Side-chain changes in a nanobody directed at the UPF0250 protein SCD_n00105

The target is the bacterial UPF0250 protein SCD_n00105, and the binder is a nanobody of 119 residues.

Target sequence: MEERTTLLEFPCDFPIKIMGEAREGFADAMLELVLRHAPDFVAASTEMKASSSGKYVSLTCTITAVSQAQLDDLYREISSHPMVSMAL

Starting nanobody sequence: EVQLVESGGGLVQAGGSLRLSCAASGFTFSSLILYWYRQAPGKQRVVVASISSSSITNYSNSVKGRFTISRDNAKNTVYLQMNSLKPEDTAVYYCARFRLGGGSYVFHWGQGTQVTVSS

Computed backbone of the complex, before any changes:
């Protein structure tokens, strides 16, 4: 019995922000992961921003989320990935 | 020295087919997400299709059902099979990959291949 903590109505457009060190392969790895959970995600729509120092990057992936379970599973896999510093 | 080279463009009548190829060199192809974009005269470059490293594909609504993206990792090549071509598909088609460069993230583009569909 998971605690119900969201007021989301599904389906909805849900922006996921993923942050990690700016290095080759980070974006491809994260987008591959998001596509596995949300195959209809449009990878080309990803927004990417570098930190002022260029050391970190944030990716904003907007998916059509269909359930809380999908989001929970996706965030779990993102957060456990070795390249990820933070997921919001 | 990363290079993407598109080929297979040409002049074709409406209803016809073409197959575009994009050969990649100078990097590890198999882990990349690859994209096809097109730019019609006087328009912005827009995404047409993408294929992930595990072959998950996406298409723009304007080409869905008519175009098929595929990849051959052994040949470092991505393809775009274009069927049921329409005059509005006339554009320069670009192969692209996302890369980290110079403190920002940019697409790395090929030189493009012209597709012209006559009515």
């Amino acid at each position: 019995m998971e605690e119900r903590t969201t007021l989301l109505e599904f389906p909805c457009d849900f922006p996921i922000k993923i942050m990690g060190e700016a290095r080759e392969g980070f974006a491809d790895a994260m987008l591959e992961l998001v596509l596995r959970h949300a195959p209809d995600f449009v990878a080309a729509s990803t927004e990417m921003k570098a930190s002022s120092s260029g050391k970190y990057v944030s990716l904003t992936c907007t998916i059509t989320a269909v359930s809380q379970a999908q989001l929970d599973d996706l965030y779990r896999e993102i957060s456990s990935h070795p390249m990820v510093s933070m997921a919001l | 020295e990363v290079q993407l080279v598109e080929s297979g463009g040409g002049l074709v009548q409406a209803g016809g087919s073409l197959r575009l190829s994009c050969a990649a060199s100078g990097f590890t192809f198999s882990s990349l997400i690859l994209y096809w974009y097109r730019q019609a005269p006087g328009k912005q470059r827009v995404v047409v299709a993408s294929i992930s490293s595990s072959s998950i594909t996406n298409y723009s609504n304007s080409v869905k059902g008519r175009f098929t993206i595929s990849r051959d990792n052994a040949k470092n090549t991505v393809y775009l099979q274009m069927n049921s071509l329409k005059p509005e598909d006339t554009a320069v088609y670009y192969c692209a990959r996302f890369r980290l460069g110079g403190g920002s993230y940019v697409f790395h583009w090929g030189q493009g291949t012209q597709v012209t569909v006559s009515s």

The site on the target centres on a helix bearing Asp28, Leu31, Glu32 and Leu35. Around it lie the loop from Ala22 to Gly25, the stretch from Pro39 to Ala44, and the strand residues Met48, Ala50 and Val57, so that acidic side chains sit beside nonpolar surface. The nanobody meets this site mainly through its three complementarity-determining regions (CDRs). Numbering is sequential along each chain and follows no antibody scheme.

All structures and outcomes described here are computed predictions, not measurements. Each trial is compared with the baseline, the best design up to that point.

1. I33N, in CDR1, is predicted to bind far more weakly. The binder's Ile33 rests against target Leu31 while its backbone forms a hydrogen bond with target Asp28. Asparagine could offer the same backbone bond, so the likelier cause is a polar amide facing a nonpolar partner. The variant cannot be placed reliably on the target, and isoleucine stays.

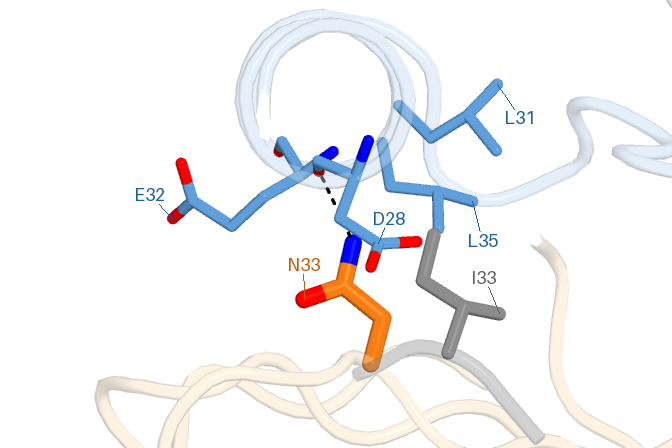
The I33N change, with the old side chain in gray, the new one in orange, and target Asp28, Leu31, Glu32 and Leu35 in blue. The close-ups each come from a single predicted structure, whose polar contacts are dashed; only those that persist from model to model count as bonds in the text.

2. With L32Y, also in CDR1, predicted affinity is much lower. The binder's Leu32 only grazes target Asp28, and the tyrosine variant has no dependable binding geometry, so contacts explain little. The bulky ring may disturb the loop that presents neighbouring Ile33. The change is discarded.

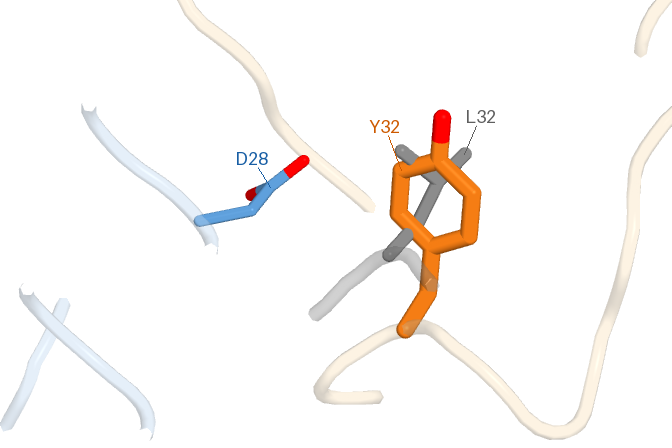
The L32Y change beside target Asp28.

3. S54T, in CDR2, is predicted to be strongly deleterious. The binder's Ser54 forms hydrogen bonds with target Glu32 through both backbone and side chain. Threonine retains a hydroxyl, but its added methyl group may keep the loop from closing around the carboxylate. The modelled complex becomes uncertain, and serine is retained.

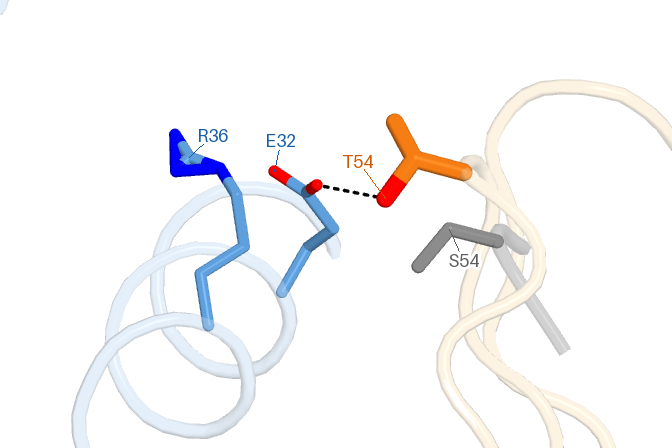
The S54T change with target Glu32 and Arg36.

4. Y105L, in CDR3, lowers predicted affinity sharply. In the baseline, the binder's Tyr105 lies against target Met48 and Val57, whereas the variant finds no clear position. Leucine is nonpolar but shorter, with neither a flat ring nor a hydroxyl, which suggests that hydrophobicity alone is insufficient here. The baseline stands.

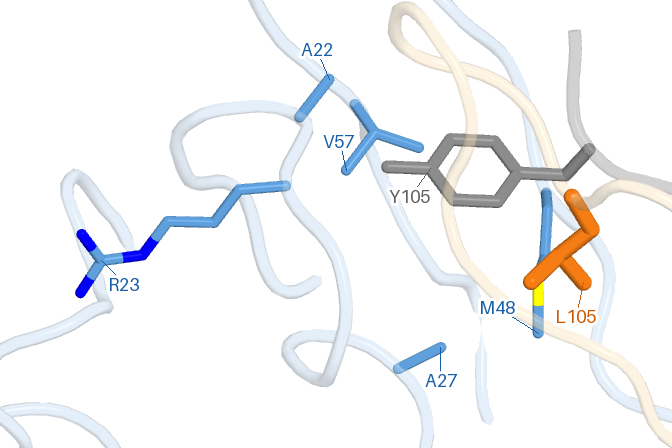
The Y105L variant laid onto the baseline pose, with target Ala22, Arg23, Ala27, Met48 and Val57.

5. The CDR2 variant I56F is predicted to bind much more weakly. The binder's Ile56 contacts target Leu35 and Pro39, where the helix gives way to a loop. Phenylalanine preserves the nonpolar character, so the difficulty is probably its size or shape, although its own contacts cannot be assigned with confidence. Isoleucine is kept.

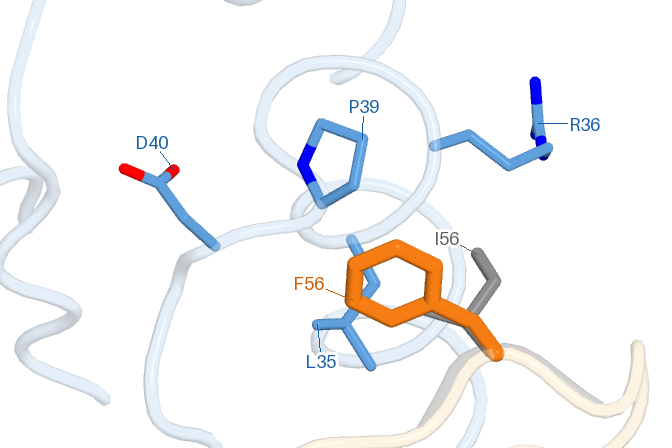
The I56F variant laid onto the baseline pose, with target Leu35, Arg36, Pro39 and Asp40.

6. For N58I, further along CDR2, predicted affinity is far lower. The binder's Asn58 forms a hydrogen bond with the backbone of target Pro39, which an isoleucine side chain cannot do. Loss of this directional contact may be why no trustworthy complex emerges. The change is not carried forward.

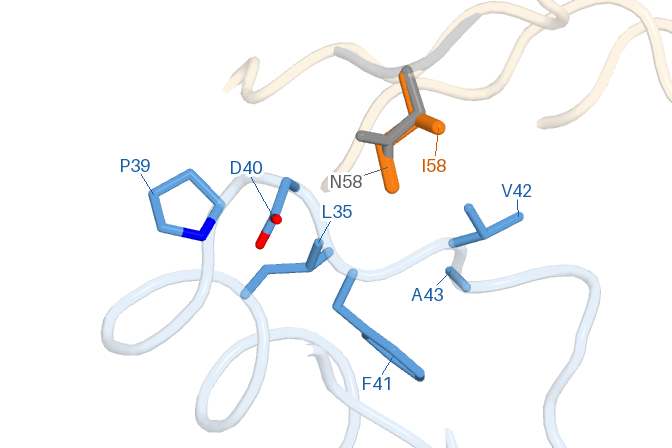
The N58I variant laid onto the baseline pose, with target Leu35 and Pro39 through Ala43.

7. L32R, in CDR1, is predicted to be highly deleterious. A positive charge might seem to suit target Asp28, which the binder's Leu32 brushes, yet the variant has no reliable placement. As with tyrosine, a longer and more polar residue may fit poorly within the loop. Leucine remains.

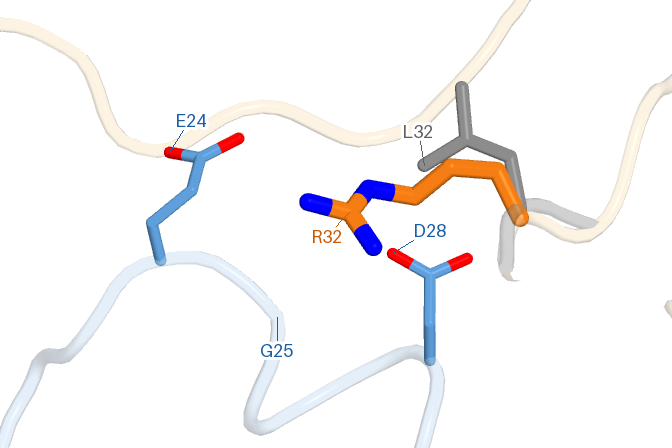
The L32R change with target Glu24, Gly25 and Asp28.

8. With R97D, in CDR3, the nanobody is predicted to bind far more weakly. Its Arg97 forms a salt bridge with target Glu24. Aspartate is much shorter and shares the glutamate's charge, so it presumably forfeits that attraction and may add repulsion. The variant's orientation is unresolved, and the baseline is unchanged.

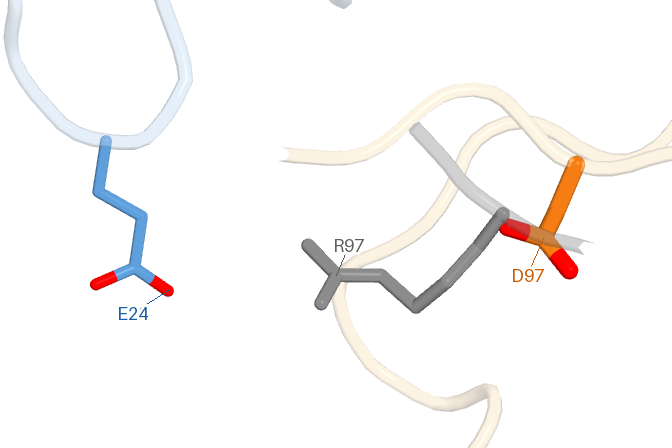
The R97D change beside target Glu24.

9. With F98W, in CDR3, the nanobody is predicted to bind far more tightly. Its Phe98 lies against target Met48, and Trp98 keeps the same partner. The gain therefore reflects no new pairing, but the broader indole ring plausibly covers the flexible, nonpolar methionine more fully. This variant becomes the baseline.

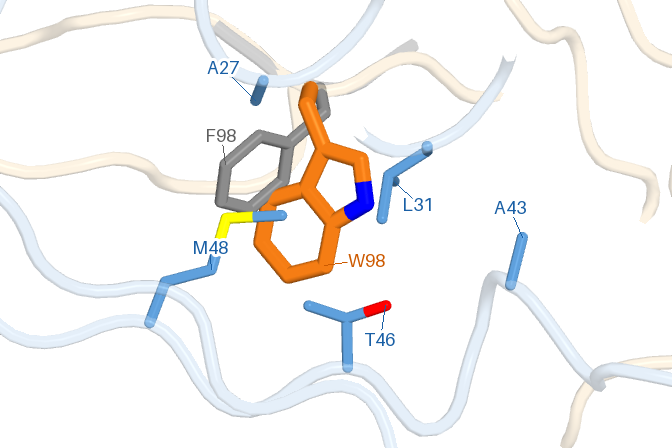
The F98W change with target Ala27, Leu31, Ala43, Thr46 and Met48.

10. W98T, at the same position, gives a much lower predicted affinity. The ring that meets target Met48 is replaced by a small polar side chain, and the complex is no longer well defined. The order of tryptophan, phenylalanine and threonine suggests that this position rewards a large aromatic surface. Trp98 stays.

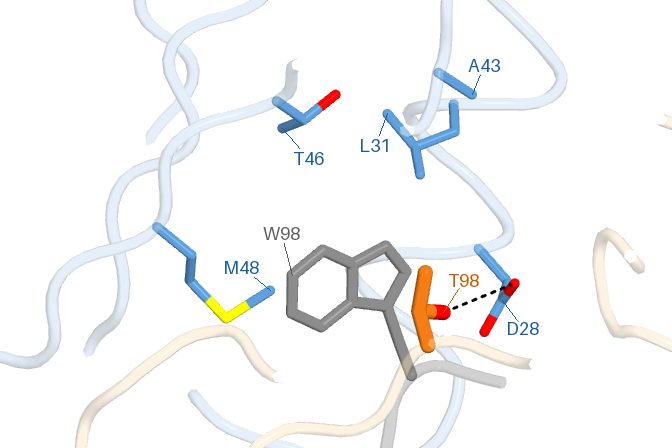
The W98T change with target Asp28, Leu31, Ala43, Thr46 and Met48.

11. The CDR1 variant L32M is predicted to bind much more weakly. Methionine is a conservative replacement, yet it too leaves the binding mode uncertain, which the marginal contact of leucine with target Asp28 does not explain. Taken with tyrosine and arginine, it suggests that the loop depends on leucine's particular branched shape. The change is dropped.

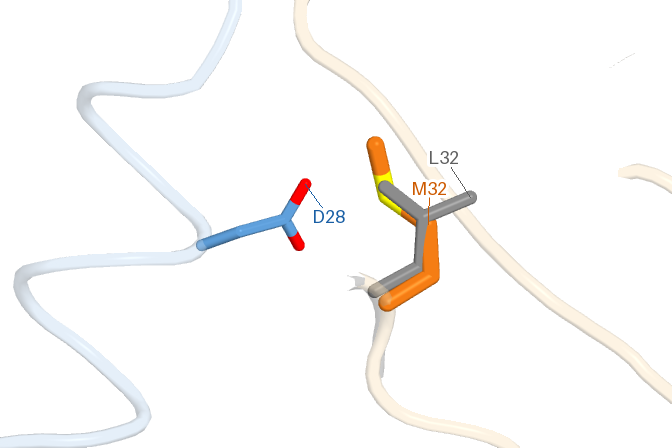
The L32M change beside target Asp28.

12. R97Y, in CDR3, is predicted to be severely deleterious. Tyrosine is large and can form hydrogen bonds, but it cannot reproduce the salt bridge to target Glu24, and no convincing complex results. Since neutral and acidic replacements both fare poorly, the loss of arginine's charge and reach is a better common explanation than repulsion. Arginine is retained.

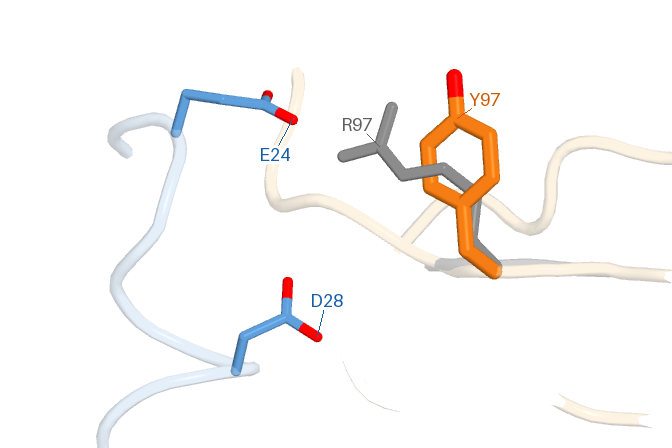
The R97Y variant laid onto the baseline pose, with target Glu24 and Asp28.

13. G101E, in CDR3, is predicted to be beneficial. Neither glycine nor glutamate makes a persistent contact with the target here, and a baseline hydrogen bond from the backbone of the binder's Leu100 to target Glu24 is lost. The contacts thus do not account for the gain, though replacing glycine may restrain the loop. Glu101 joins Trp98 in the baseline.

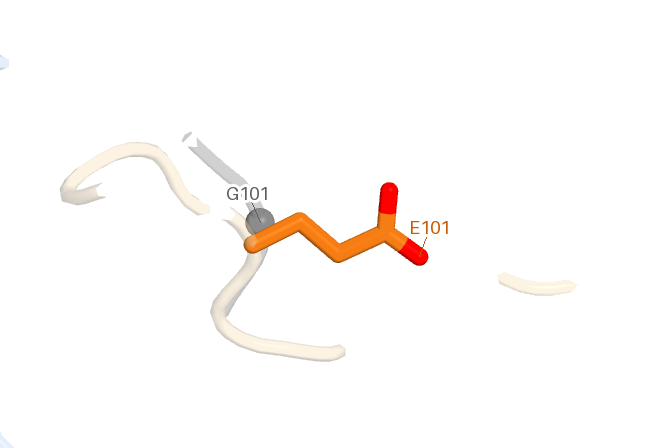
The G101E change, with no target residue close enough to be drawn.

14. S55G, in CDR2, leaves predicted affinity about the same. Unlike its neighbours Ser54 and Ile56, the binder's Ser55 has no lasting contact with the target, and glycine gains none. The hydroxyl appears dispensable, but removing it brings no advantage, so serine stays.

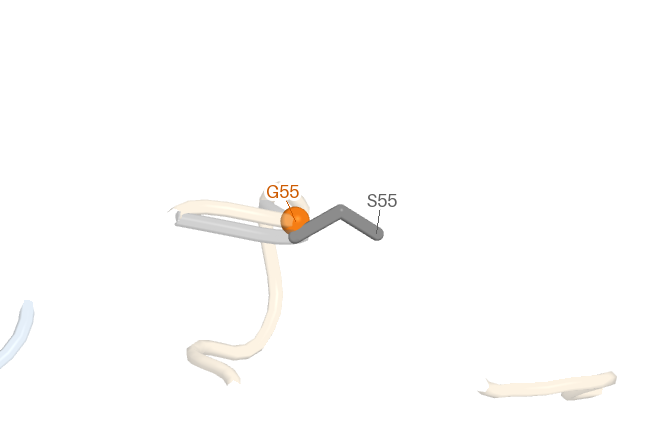
The S55G change, with no target residue within drawing distance.

15. The CDR3 change S104R is predicted to be neutral. The binder's Ser104 only just reaches target Ala50, whereas the longer arginine settles against it. Contact with so small a side chain may be worth too little to offset the cost of ordering a flexible one. The baseline keeps serine.

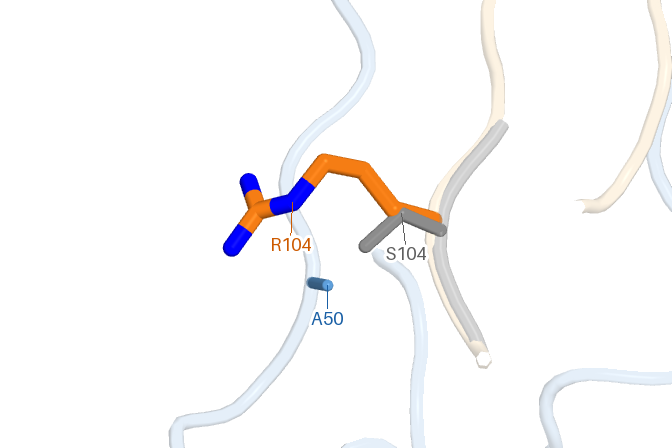
The S104R change beside target Ala50.

16. For S52H, in CDR2, predicted affinity falls steeply. The binder's Ser52 forms a hydrogen bond with target Glu32, as do its neighbours Ser53 and Ser54. Histidine can also donate such a bond, but its ring is probably too bulky for this compact arrangement. The variant cannot be positioned with confidence and is set aside.

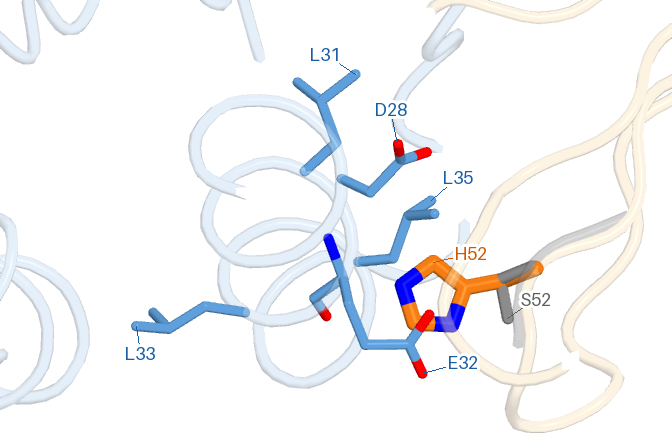
The S52H variant laid onto the baseline pose, with target Asp28, Leu31, Glu32, Leu33 and Leu35.

17. The CDR1 variant F29I is predicted to bind more tightly. Neither side chain engages the target consistently, but the binder's Leu32 now rests against target Asp28. The effect may therefore be indirect, with the smaller residue letting CDR1 sit closer to the helix. Ile29 is carried into the baseline.

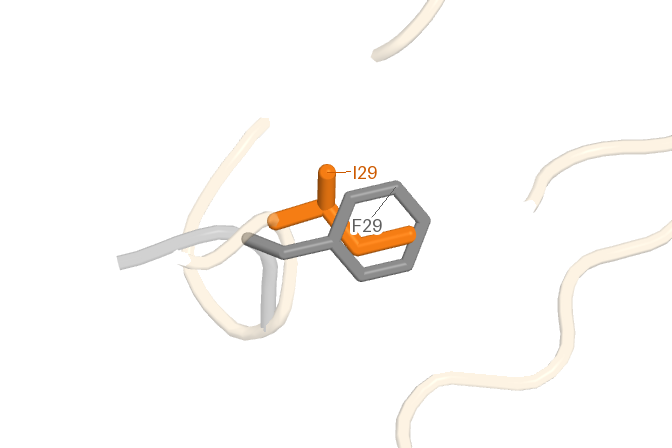
The F29I change, with no target residue near enough to be shown.

18. With S31K, in CDR1, predicted affinity is essentially unchanged. Serine and lysine alike make only glancing contact with target Asp28. No salt bridge appears despite the opposite charges, perhaps because the lysine remains mostly in solvent. The change is not adopted.

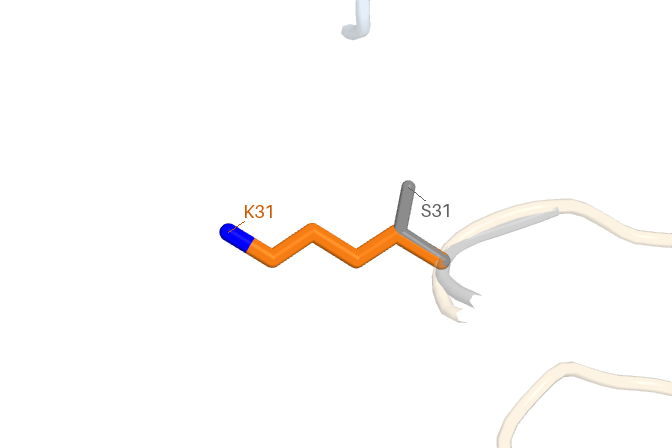
The S31K change, shown without target residues.

The best design overall is that of trial 17, which combines F29I, F98W and G101E and is predicted to bind far more tightly than the starting nanobody. Its interface is modelled with confidence and retains the starting contacts. In addition to the closer contact made by its Leu32, the binder's Tyr105 now lies against target Ala27 and forms hydrogen bonds with the backbone of target Arg23, Phe26 and Ala27. These tyrosine contacts cannot be traced to any single change.

Final nanobody sequence: EVQLVESGGGLVQAGGSLRLSCAASGFTISSLILYWYRQAPGKQRVVVASISSSSITNYSNSVKGRFTISRDNAKNTVYLQMNSLKPEDTAVYYCARWRLEGGSYVFHWGQGTQVTVSS

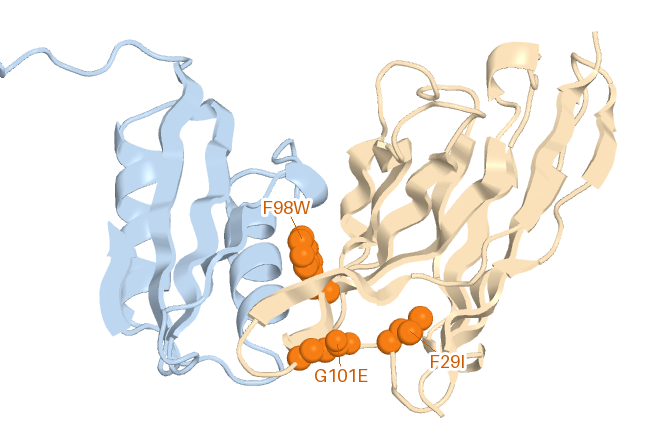
The whole final complex, with the target in pale blue, the binder in pale orange and the side chains that differ from the start as orange spheres.

For this target, the predictions favor a binder that pairs each acidic residue with a well-placed partner. Serines at binder positions 52 to 54 surround target Glu32, Arg97 bridges to target Glu24, and the backbone of Ile33 meets target Asp28. The amide of the binder's Asn58 adds a bond to the backbone of target Pro39. On the nonpolar surface, the predictions favor branched aliphatic residues along the helix, with Ile33 on target Leu31 and Ile56 on target Leu35 and Pro39, and large aromatic residues, Trp98 and Tyr105, over target Met48. The binder's Tyr35, Val47 and Leu100 also contact the target, but their preferences are untested.

Behind these contacts, the predictions favor Ile29, Leu32 and Glu101 in the binder, possibly for their effects on loop shape, while the changes tried at positions 31, 55 and 104 make little difference. They disfavor added bulk at positions 52, 54 and 56, loss of the aromatic ring at 98 or 105, a polar residue at 33, and replacement of Leu32, Asn58 or Arg97. Although the site is acidic, none of the added positive charges raises predicted affinity, which suggests that a side chain's fit matters more here than its charge alone.